A nanobody against a MafI family immunity protein

The starting design is a 119-residue nanobody that sits against a largely helical, acidic face of its target, a MafI family immunity protein. Structures and outcomes here are all computed predictions, with nothing measured in a lab.

Target sequence: MYISEVKAELLRLLADSPIASPDVIELVREFVHVGEEGLAFDTLCSSIHEDDLPISRSFYERLVAIAPEVGMEESLDGLEELVREH

Starting nanobody: QVQLVESGGGLVQPGGSLRLSCAASGFTLSSKNMYWVRQAPGKGPEWLSHMSGKRGRTKYTDSVKGRFTISRDNAKNTLYLQMNSLKPDDTAVYYCVALDTSPDGGRYWGQGTQVTVSS

Backbone model:
Amino acid sequence: MYISEVKAELLRLLADSPIASPDVIELVREFVHVGEEGLAFDTLCSSIHEDDLPISRSFYERLVAIAPEVGMEESLDGLEELVREH
Amino acid sequence: QVQLVESGGGLVQPGGSLRLSCAASGFTLSSKNMYWVRQAPGKGPEWLSHMSGKRGRTKYTDSVKGRFTISRDNAKNTLYLQMNSLKPDDTAVYYCVALDTSPDGGRYWGQGTQVTVSS
Repeated sequence: MYISEVKAELLRLLADSPIASPDVIELVREFVHVGEEGLAFDTLCSSIHEDDLPISRSFYERLVAIAPEVGMEESLDGLEELVREH
Repeated sequence: QVQLVESGGGLVQPGGSLRLSCAASGFTLSSKNMYWVRQAPGKGPEWLSHMSGKRGRTKYTDSVKGRFTISRDNAKNTLYLQMNSLKPDDTAVYYCVALDTSPDGGRYWGQGTQVTVSS
């Protein structure tokens, strides 16, 4: 997967996420912009986890797919517990 | 009231070590995502390290990976950055940042502490 595709998917994941904090959204976008895709993904996942935000199975599977591309499989820890089937 | 106060900066020779502290008040440190950021003169901010609130998971940028270690002491409500093998390029003002992930929350910065690495 090319880096431009990784950056685009991170921004789409952010947009599709349950994150509502403007400061989190801005920080994730900033990390993508400056080429810190790992920090972007880690911030995205940690923000979902810190507030126990529910996510769909399909959203979780997208996180799983991109995690190795940014070297951040550890960021997924705890997120599967937040999957809702509705 | 949220406050973050950095300390432990100073002048050090190349190859030396420093330990920065970030004392937090007004919130429980383990309830927030925490970052270390530095800013050198004439450069934009460089985000160095992250520690997640709930699990304390850590991430580092390549420029500091293996040399810097983020840690915390929850009993003291204090975040740390252990900096080893310091280089002149590490010269900057170092800030800790707390990220409140709630919709009404914000991003909170300390005042910074100067680190100077010079012969």

Numbering runs sequentially along each chain, not by an antibody scheme. The nanobody's Tyr35 in CDR1 and Trp47 in the framework cover target Leu27 and Phe31. CDR2 brings positive charges to target Asp42 and Asp52, while CDR3 lies along target Ala20, Asp23 and Val24. Each candidate makes substitutions in the best nanobody so far, called the reference, and is compared with it.

The first candidate, His50Arg with Leu99Arg, ranks far worse. In the reference, His50 hydrogen-bonds to target Asp42, and Leu99 rests on target Asp23, Val24 and Leu27. Arginine may suit that partly greasy patch poorly, but the candidate cannot be placed reliably on the target, so its contacts are unknown.

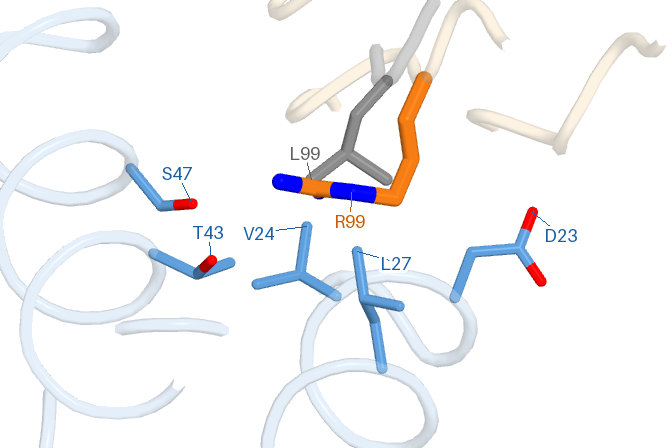
Leu99Arg near target Asp23, Val24 and Leu27, with the old side chain gray, the new one orange and target residues blue. In every panel, a dashed line is a polar contact in that particular model; the text follows the consensus of the predictions, so the two can differ.

Tyr35Arg with Arg107Lys gives a large predicted loss. Tyr35 normally pairs its hydrophobic contacts with a hydrogen bond to target Thr43, while Arg107 in CDR3 touches target Leu27 and forms a salt bridge with Glu30. Again no dependable binding mode emerges, and either substitution could be responsible.

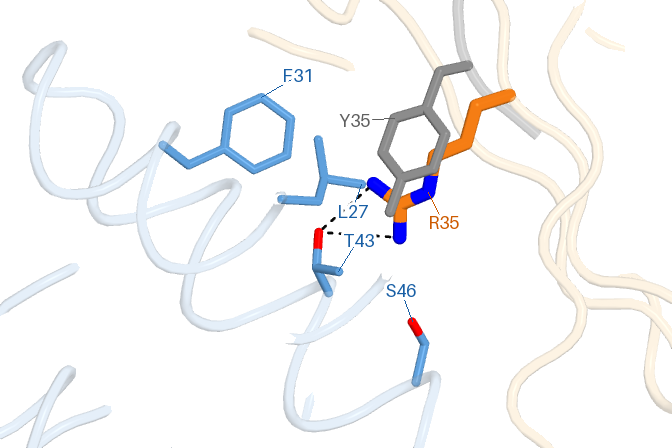
Tyr35Arg beside target Leu27, Phe31 and Thr43.

Asn33Gln with His50Lys is predicted to bind far better and becomes the reference. Where Asn33 in CDR1 only grazes the target, the longer glutamine rests on target Ser46 and hydrogen-bonds to Ser47. In CDR2, Lys50 forms a salt bridge with target Asp42, hydrogen-bonds to Ser46 and lies against Leu39 and Thr43. Extra reach and a full positive charge plausibly help, though neither substitution is tested alone.

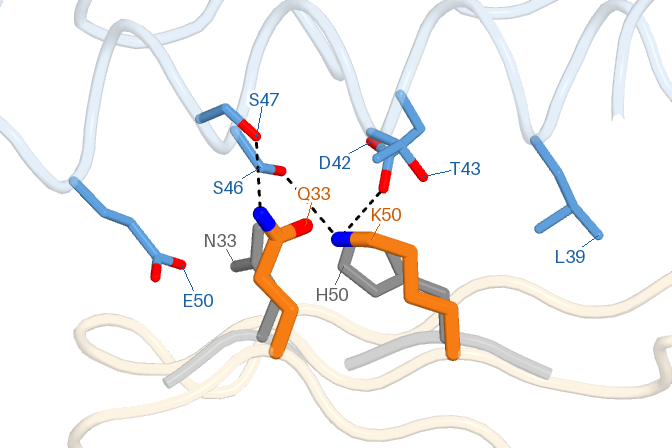
His50Lys and Asn33Gln with target Asp42, Thr43, Ser46 and Ser47.

With Gly53Tyr, Gly106Glu and Arg107Lys, predicted affinity is much lower. Tyr53 in CDR2 gains a hydrogen bond to target Asp51, but Lys107 settles on target Asp23, giving up arginine's salt bridges to Glu26 and Glu30 and its contact with Leu27. Glu106 only brushes target Asp23, where like charges may repel.

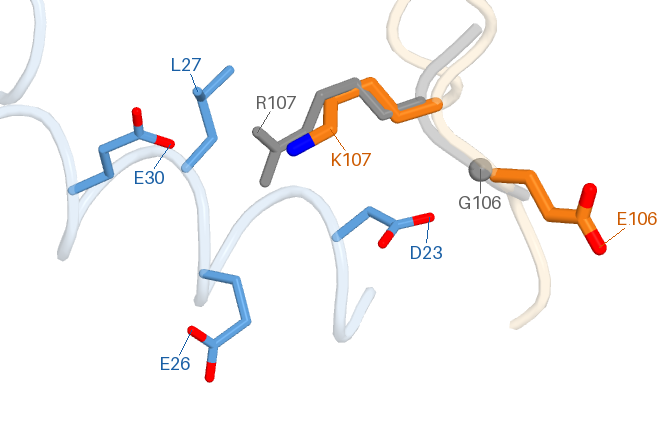
Arg107Lys and Gly106Glu near target Asp23, Glu26, Leu27 and Glu30.

Combining Tyr35Arg, Ser52Arg and Gly105Val is computed to be strongly unfavorable. Ser52 and Gly105 hardly meet the target in the reference, and the new complex is too uncertain to read. Losing the Tyr35 ring from target Leu27 and Phe31 is one suspect, and crowding by larger side chains is another.

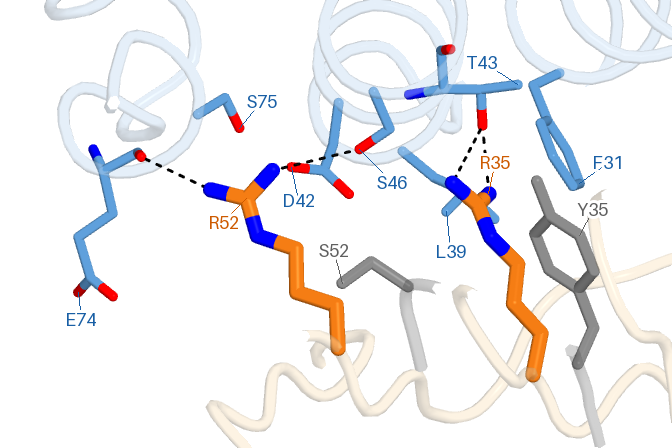
Tyr35Arg and Ser52Arg with target Phe31, Asp42, Thr43 and Ser46.

Gln33Thr, Arg57Gly and Arg107Gln together rank far worse. Thr33 loses the hydrogen bond to target Ser47, Gly57 drops the salt bridge that Arg57 makes with target Asp77 in this reference, and Gln107 loses those to target Glu26 and Glu30. Shedding reach and positive charge probably suits this acidic surface badly.

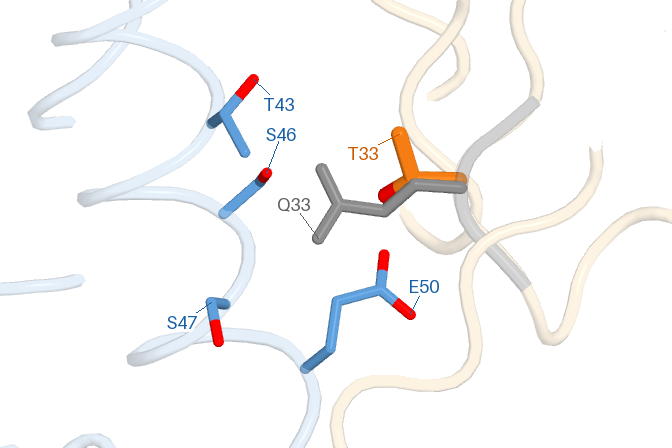
Gln33Thr beside target Ser46, Ser47 and Glu50.

Thr101Ser, Asp104Ser and Gly106Val, all in CDR3, bring a predicted gain and are carried forward. Their own contacts explain little: Ser101 keeps a hydrogen bond to target Asp51 but loses threonine's packing, Ser104 makes no lasting contact, and Val106 only skims target Asp23. The benefit may be indirect, since the loop sheds a negative charge and its Arg107 gains a salt bridge and a backbone hydrogen bond to target Asp23.

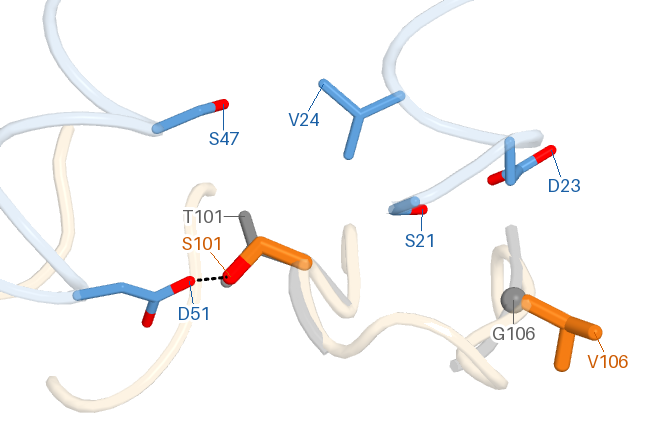
Thr101Ser and Gly106Val near target Asp23, Val24, Ser47 and Asp51.

Lys59Arg with Pro103Ser is predicted to bind worse. In CDR2, Arg59 trades lysine's salt bridge to target Glu74 for one to Asp42 and a hydrogen bond to Ser75. Ser103 loses proline's contact with target Ala20, and the nanobody's Arg107 lets go of target Glu26. Either substitution might account for the loss.

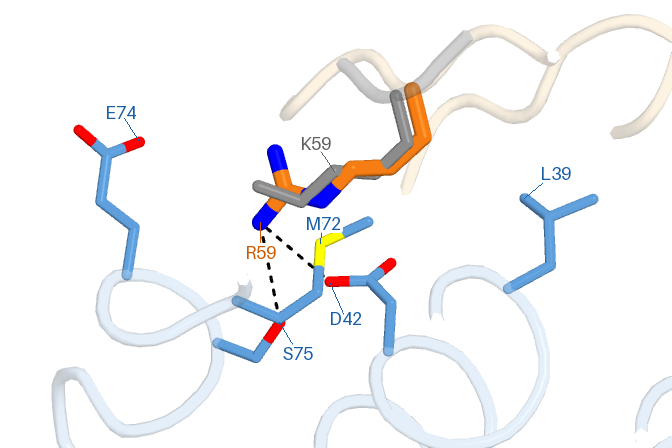
Lys59Arg with target Asp42, Met72, Glu74 and Ser75.

Pairing Lys59Arg with Asp100Gly also ranks worse. Here Arg59 lies against target Leu39 and Met72 with no salt bridge, while nanobody position 100 stays at the fringe of the interface. The missing link to target Glu74 is common to both Lys59Arg candidates so far, making it a plausible cause.

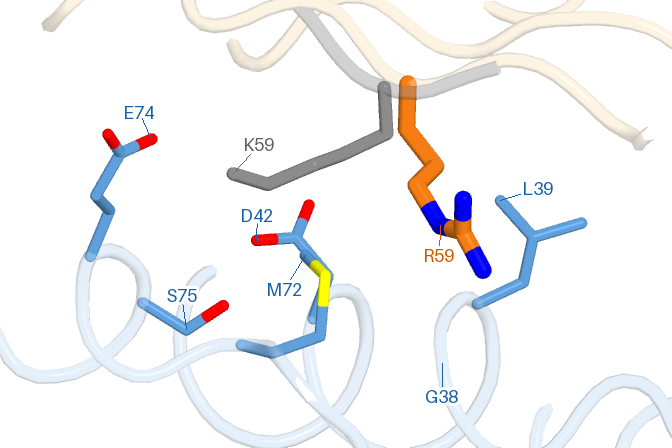
Lys59Arg among target Leu39, Asp42, Met72 and Glu74.

Gln33Asn, Tyr35Val and Arg107Lys produce a large predicted loss. No trustworthy structure results, but each side chain shrinks at a working contact: Gln33 at target Ser47, Tyr35 at target Leu27 and Phe31, and Arg107 at target Asp23, Glu26 and Glu30.

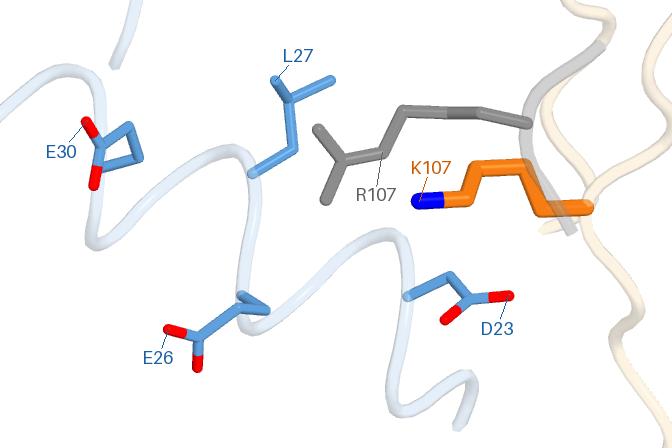
Arg107Lys beside target Asp23, Glu26, Leu27 and Glu30.

Asp100Gly with Pro103Ser is computed to be favorable, and this candidate becomes the reference. Ser103 exchanges proline's packing on target Ala20 for a backbone-to-backbone hydrogen bond with Ser21. Its neighbor Ser102 pairs with the backbone of target Ala20 and Ser21 and touches Ile19, although the nanobody's Ser101 releases target Asp51. Adding glycine and removing proline may free CDR3 to lie along this target loop. Each substitution ranks worse when paired with Lys59Arg, so either that arginine is the problem or the two need each other.

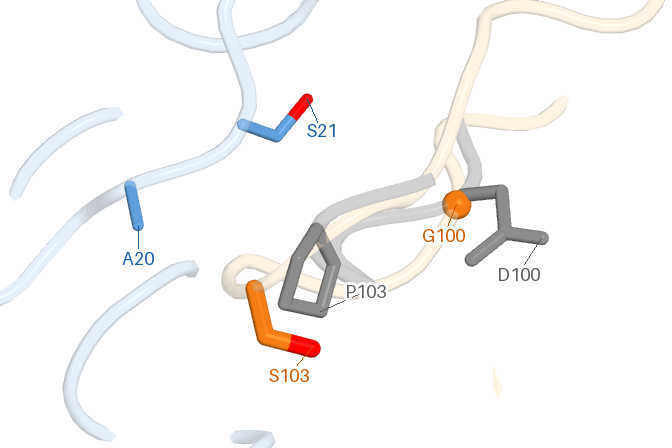
Pro103Ser and Asp100Gly near target Ala20 and Ser21.

For Gly105Ser with Arg107Lys, predicted affinity is far lower. Ser105 touches target Pro22 in place of glycine's backbone hydrogen bond to Ser21, and the nanobody's Ser103 loses its backbone pairing too. Lys107 reaches target Glu26 but gives up Leu27 and the salt bridges to Asp23 and Glu30. Arginine's broad charged tip seems better able to span these acids.

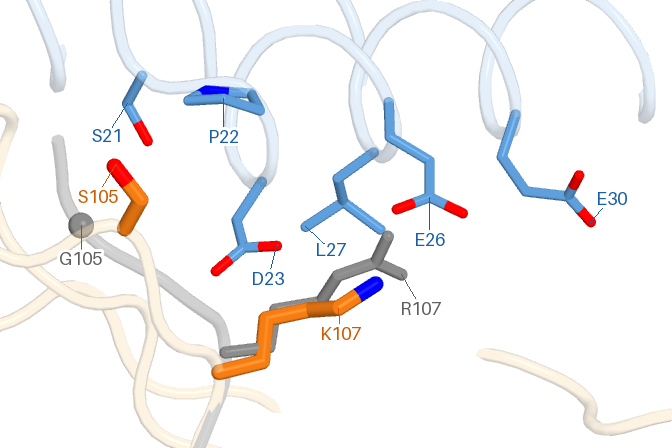
Arg107Lys and Gly105Ser with target Ser21, Pro22, Asp23, Glu26 and Glu30.

Ser102Leu with Arg107Asn ranks much worse. Leu102 nestles against target Ile19, Asp51 and Leu53 but forfeits serine's hydrogen bonds to Ala20, Ser47 and Asp51. Neutral Asn107 stays on target Asp23 without any salt bridge. The added hydrophobic contact apparently cannot repay the polar losses.

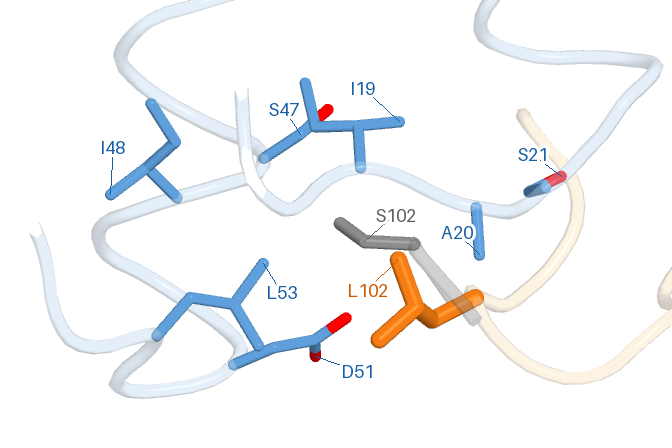
Ser102Leu among target Ile19, Ser47, Asp51 and Leu53.

Gln33Leu with Arg107Leu is predicted to bind far worse. Leu33 rests on target Ser46 and Glu50, but its side chain cannot hydrogen-bond to Ser47. Leu107 keeps only a backbone hydrogen bond to target Asp23. Both sites lose polar interactions, which is the likely cost.

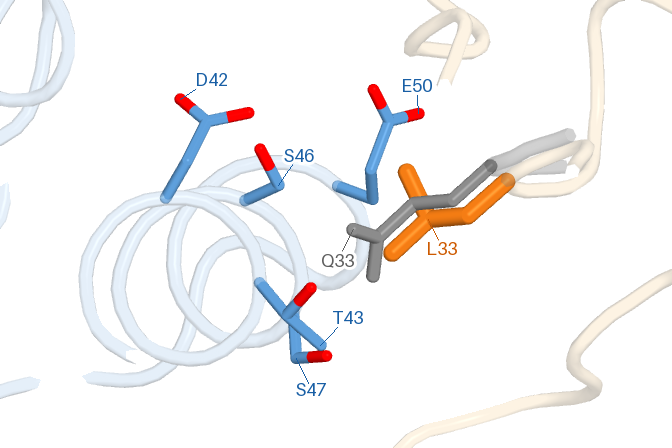
Gln33Leu beside target Ser46, Ser47 and Glu50.

Leu99Glu, Ser103Arg and Gly105Ala are together computed to be highly unfavorable. Glu99 abandons leucine's packing on target Val24 and Leu27 and puts a negative charge near Asp23. Arg103 makes no stable contact and Ala105 shifts to target Pro22, so both lose their backbone hydrogen bonds to target Ser21.

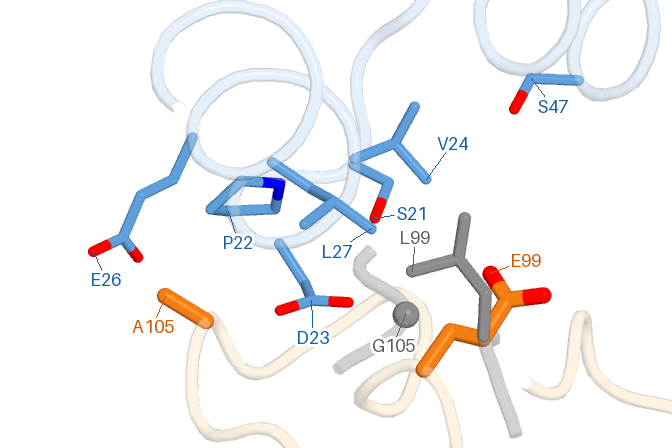
Leu99Glu and Gly105Ala near target Ser21, Pro22, Asp23, Val24 and Leu27.

Lys59Arg, Leu99Trp and Gly105Thr give a large predicted loss. Arg59 moves its salt bridge from target Glu74 to Asp42, Trp99 contacts target Asp23 and Leu27 but leaves Val24, and Thr105 loses glycine's hydrogen bond to target Ser21. Contacts also shift in CDR1 and CDR2, suggesting that the extra bulk disturbs the wider fit.

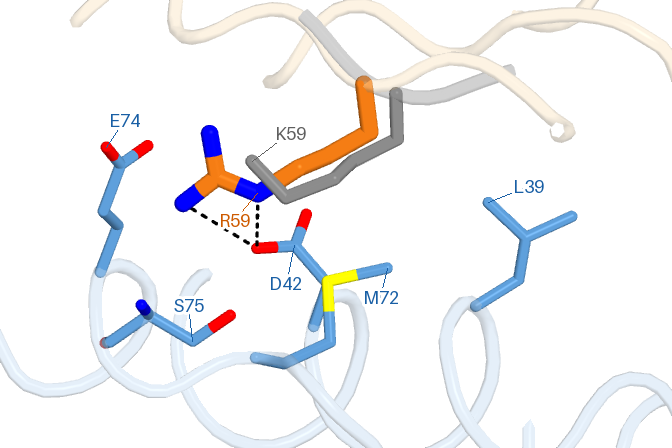
Lys59Arg with target Asp42, Met72 and Glu74.

The best design overall is therefore the reference carrying Asn33Gln, His50Lys, Asp100Gly, Thr101Ser, Pro103Ser, Asp104Ser and Gly106Val. It ranks far better than the start, and its interface is predicted with confidence.

Final nanobody: QVQLVESGGGLVQPGGSLRLSCAASGFTLSSKQMYWVRQAPGKGPEWLSKMSGKRGRTKYTDSVKGRFTISRDNAKNTLYLQMNSLKPDDTAVYYCVALGSSSSGVRYWGQGTQVTVSS

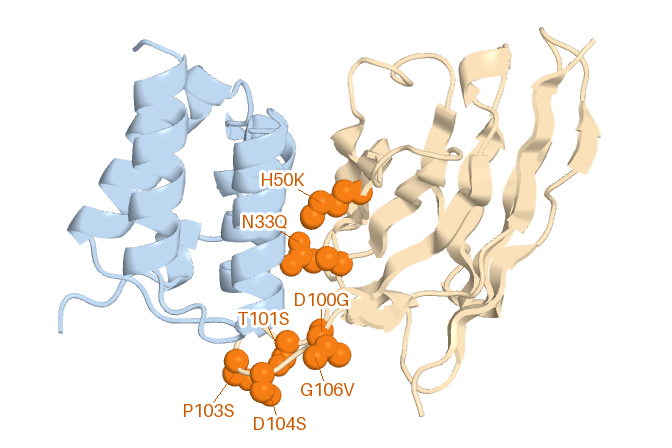
The whole final complex, with the target pale blue, the nanobody pale orange and side chains that differ from the start as orange spheres.

Against this target, the predictions favor a hydrophobic core of contacts flanked by positive charges. The nanobody's Tyr35, Trp47 and Leu99 cover the patch formed by target Val24, Leu27 and Phe31. Around it, Lys50 and Arg57 pair with target Asp42, Lys54 with target Asp52, Lys59 with target Glu74, and Arg107 with target Asp23 and Glu30. The favored design also has a long polar side chain at position 33 to reach target Ser47, and small CDR3 residues, notably Ser102, Ser103 and Gly105, whose backbones bond to the target loop at Ser21.

Because substitutions always come in groups, the lesson for any one position is an inference. Still, every candidate that replaces the nanobody's Tyr35, Lys59, Leu99, Gly105 or Arg107 ranks worse, even with swaps between lysine and arginine. The predictions favor keeping those residues, keeping new charges off the hydrophobic patch, and avoiding bulk where CDR3 pairs with the target's backbone.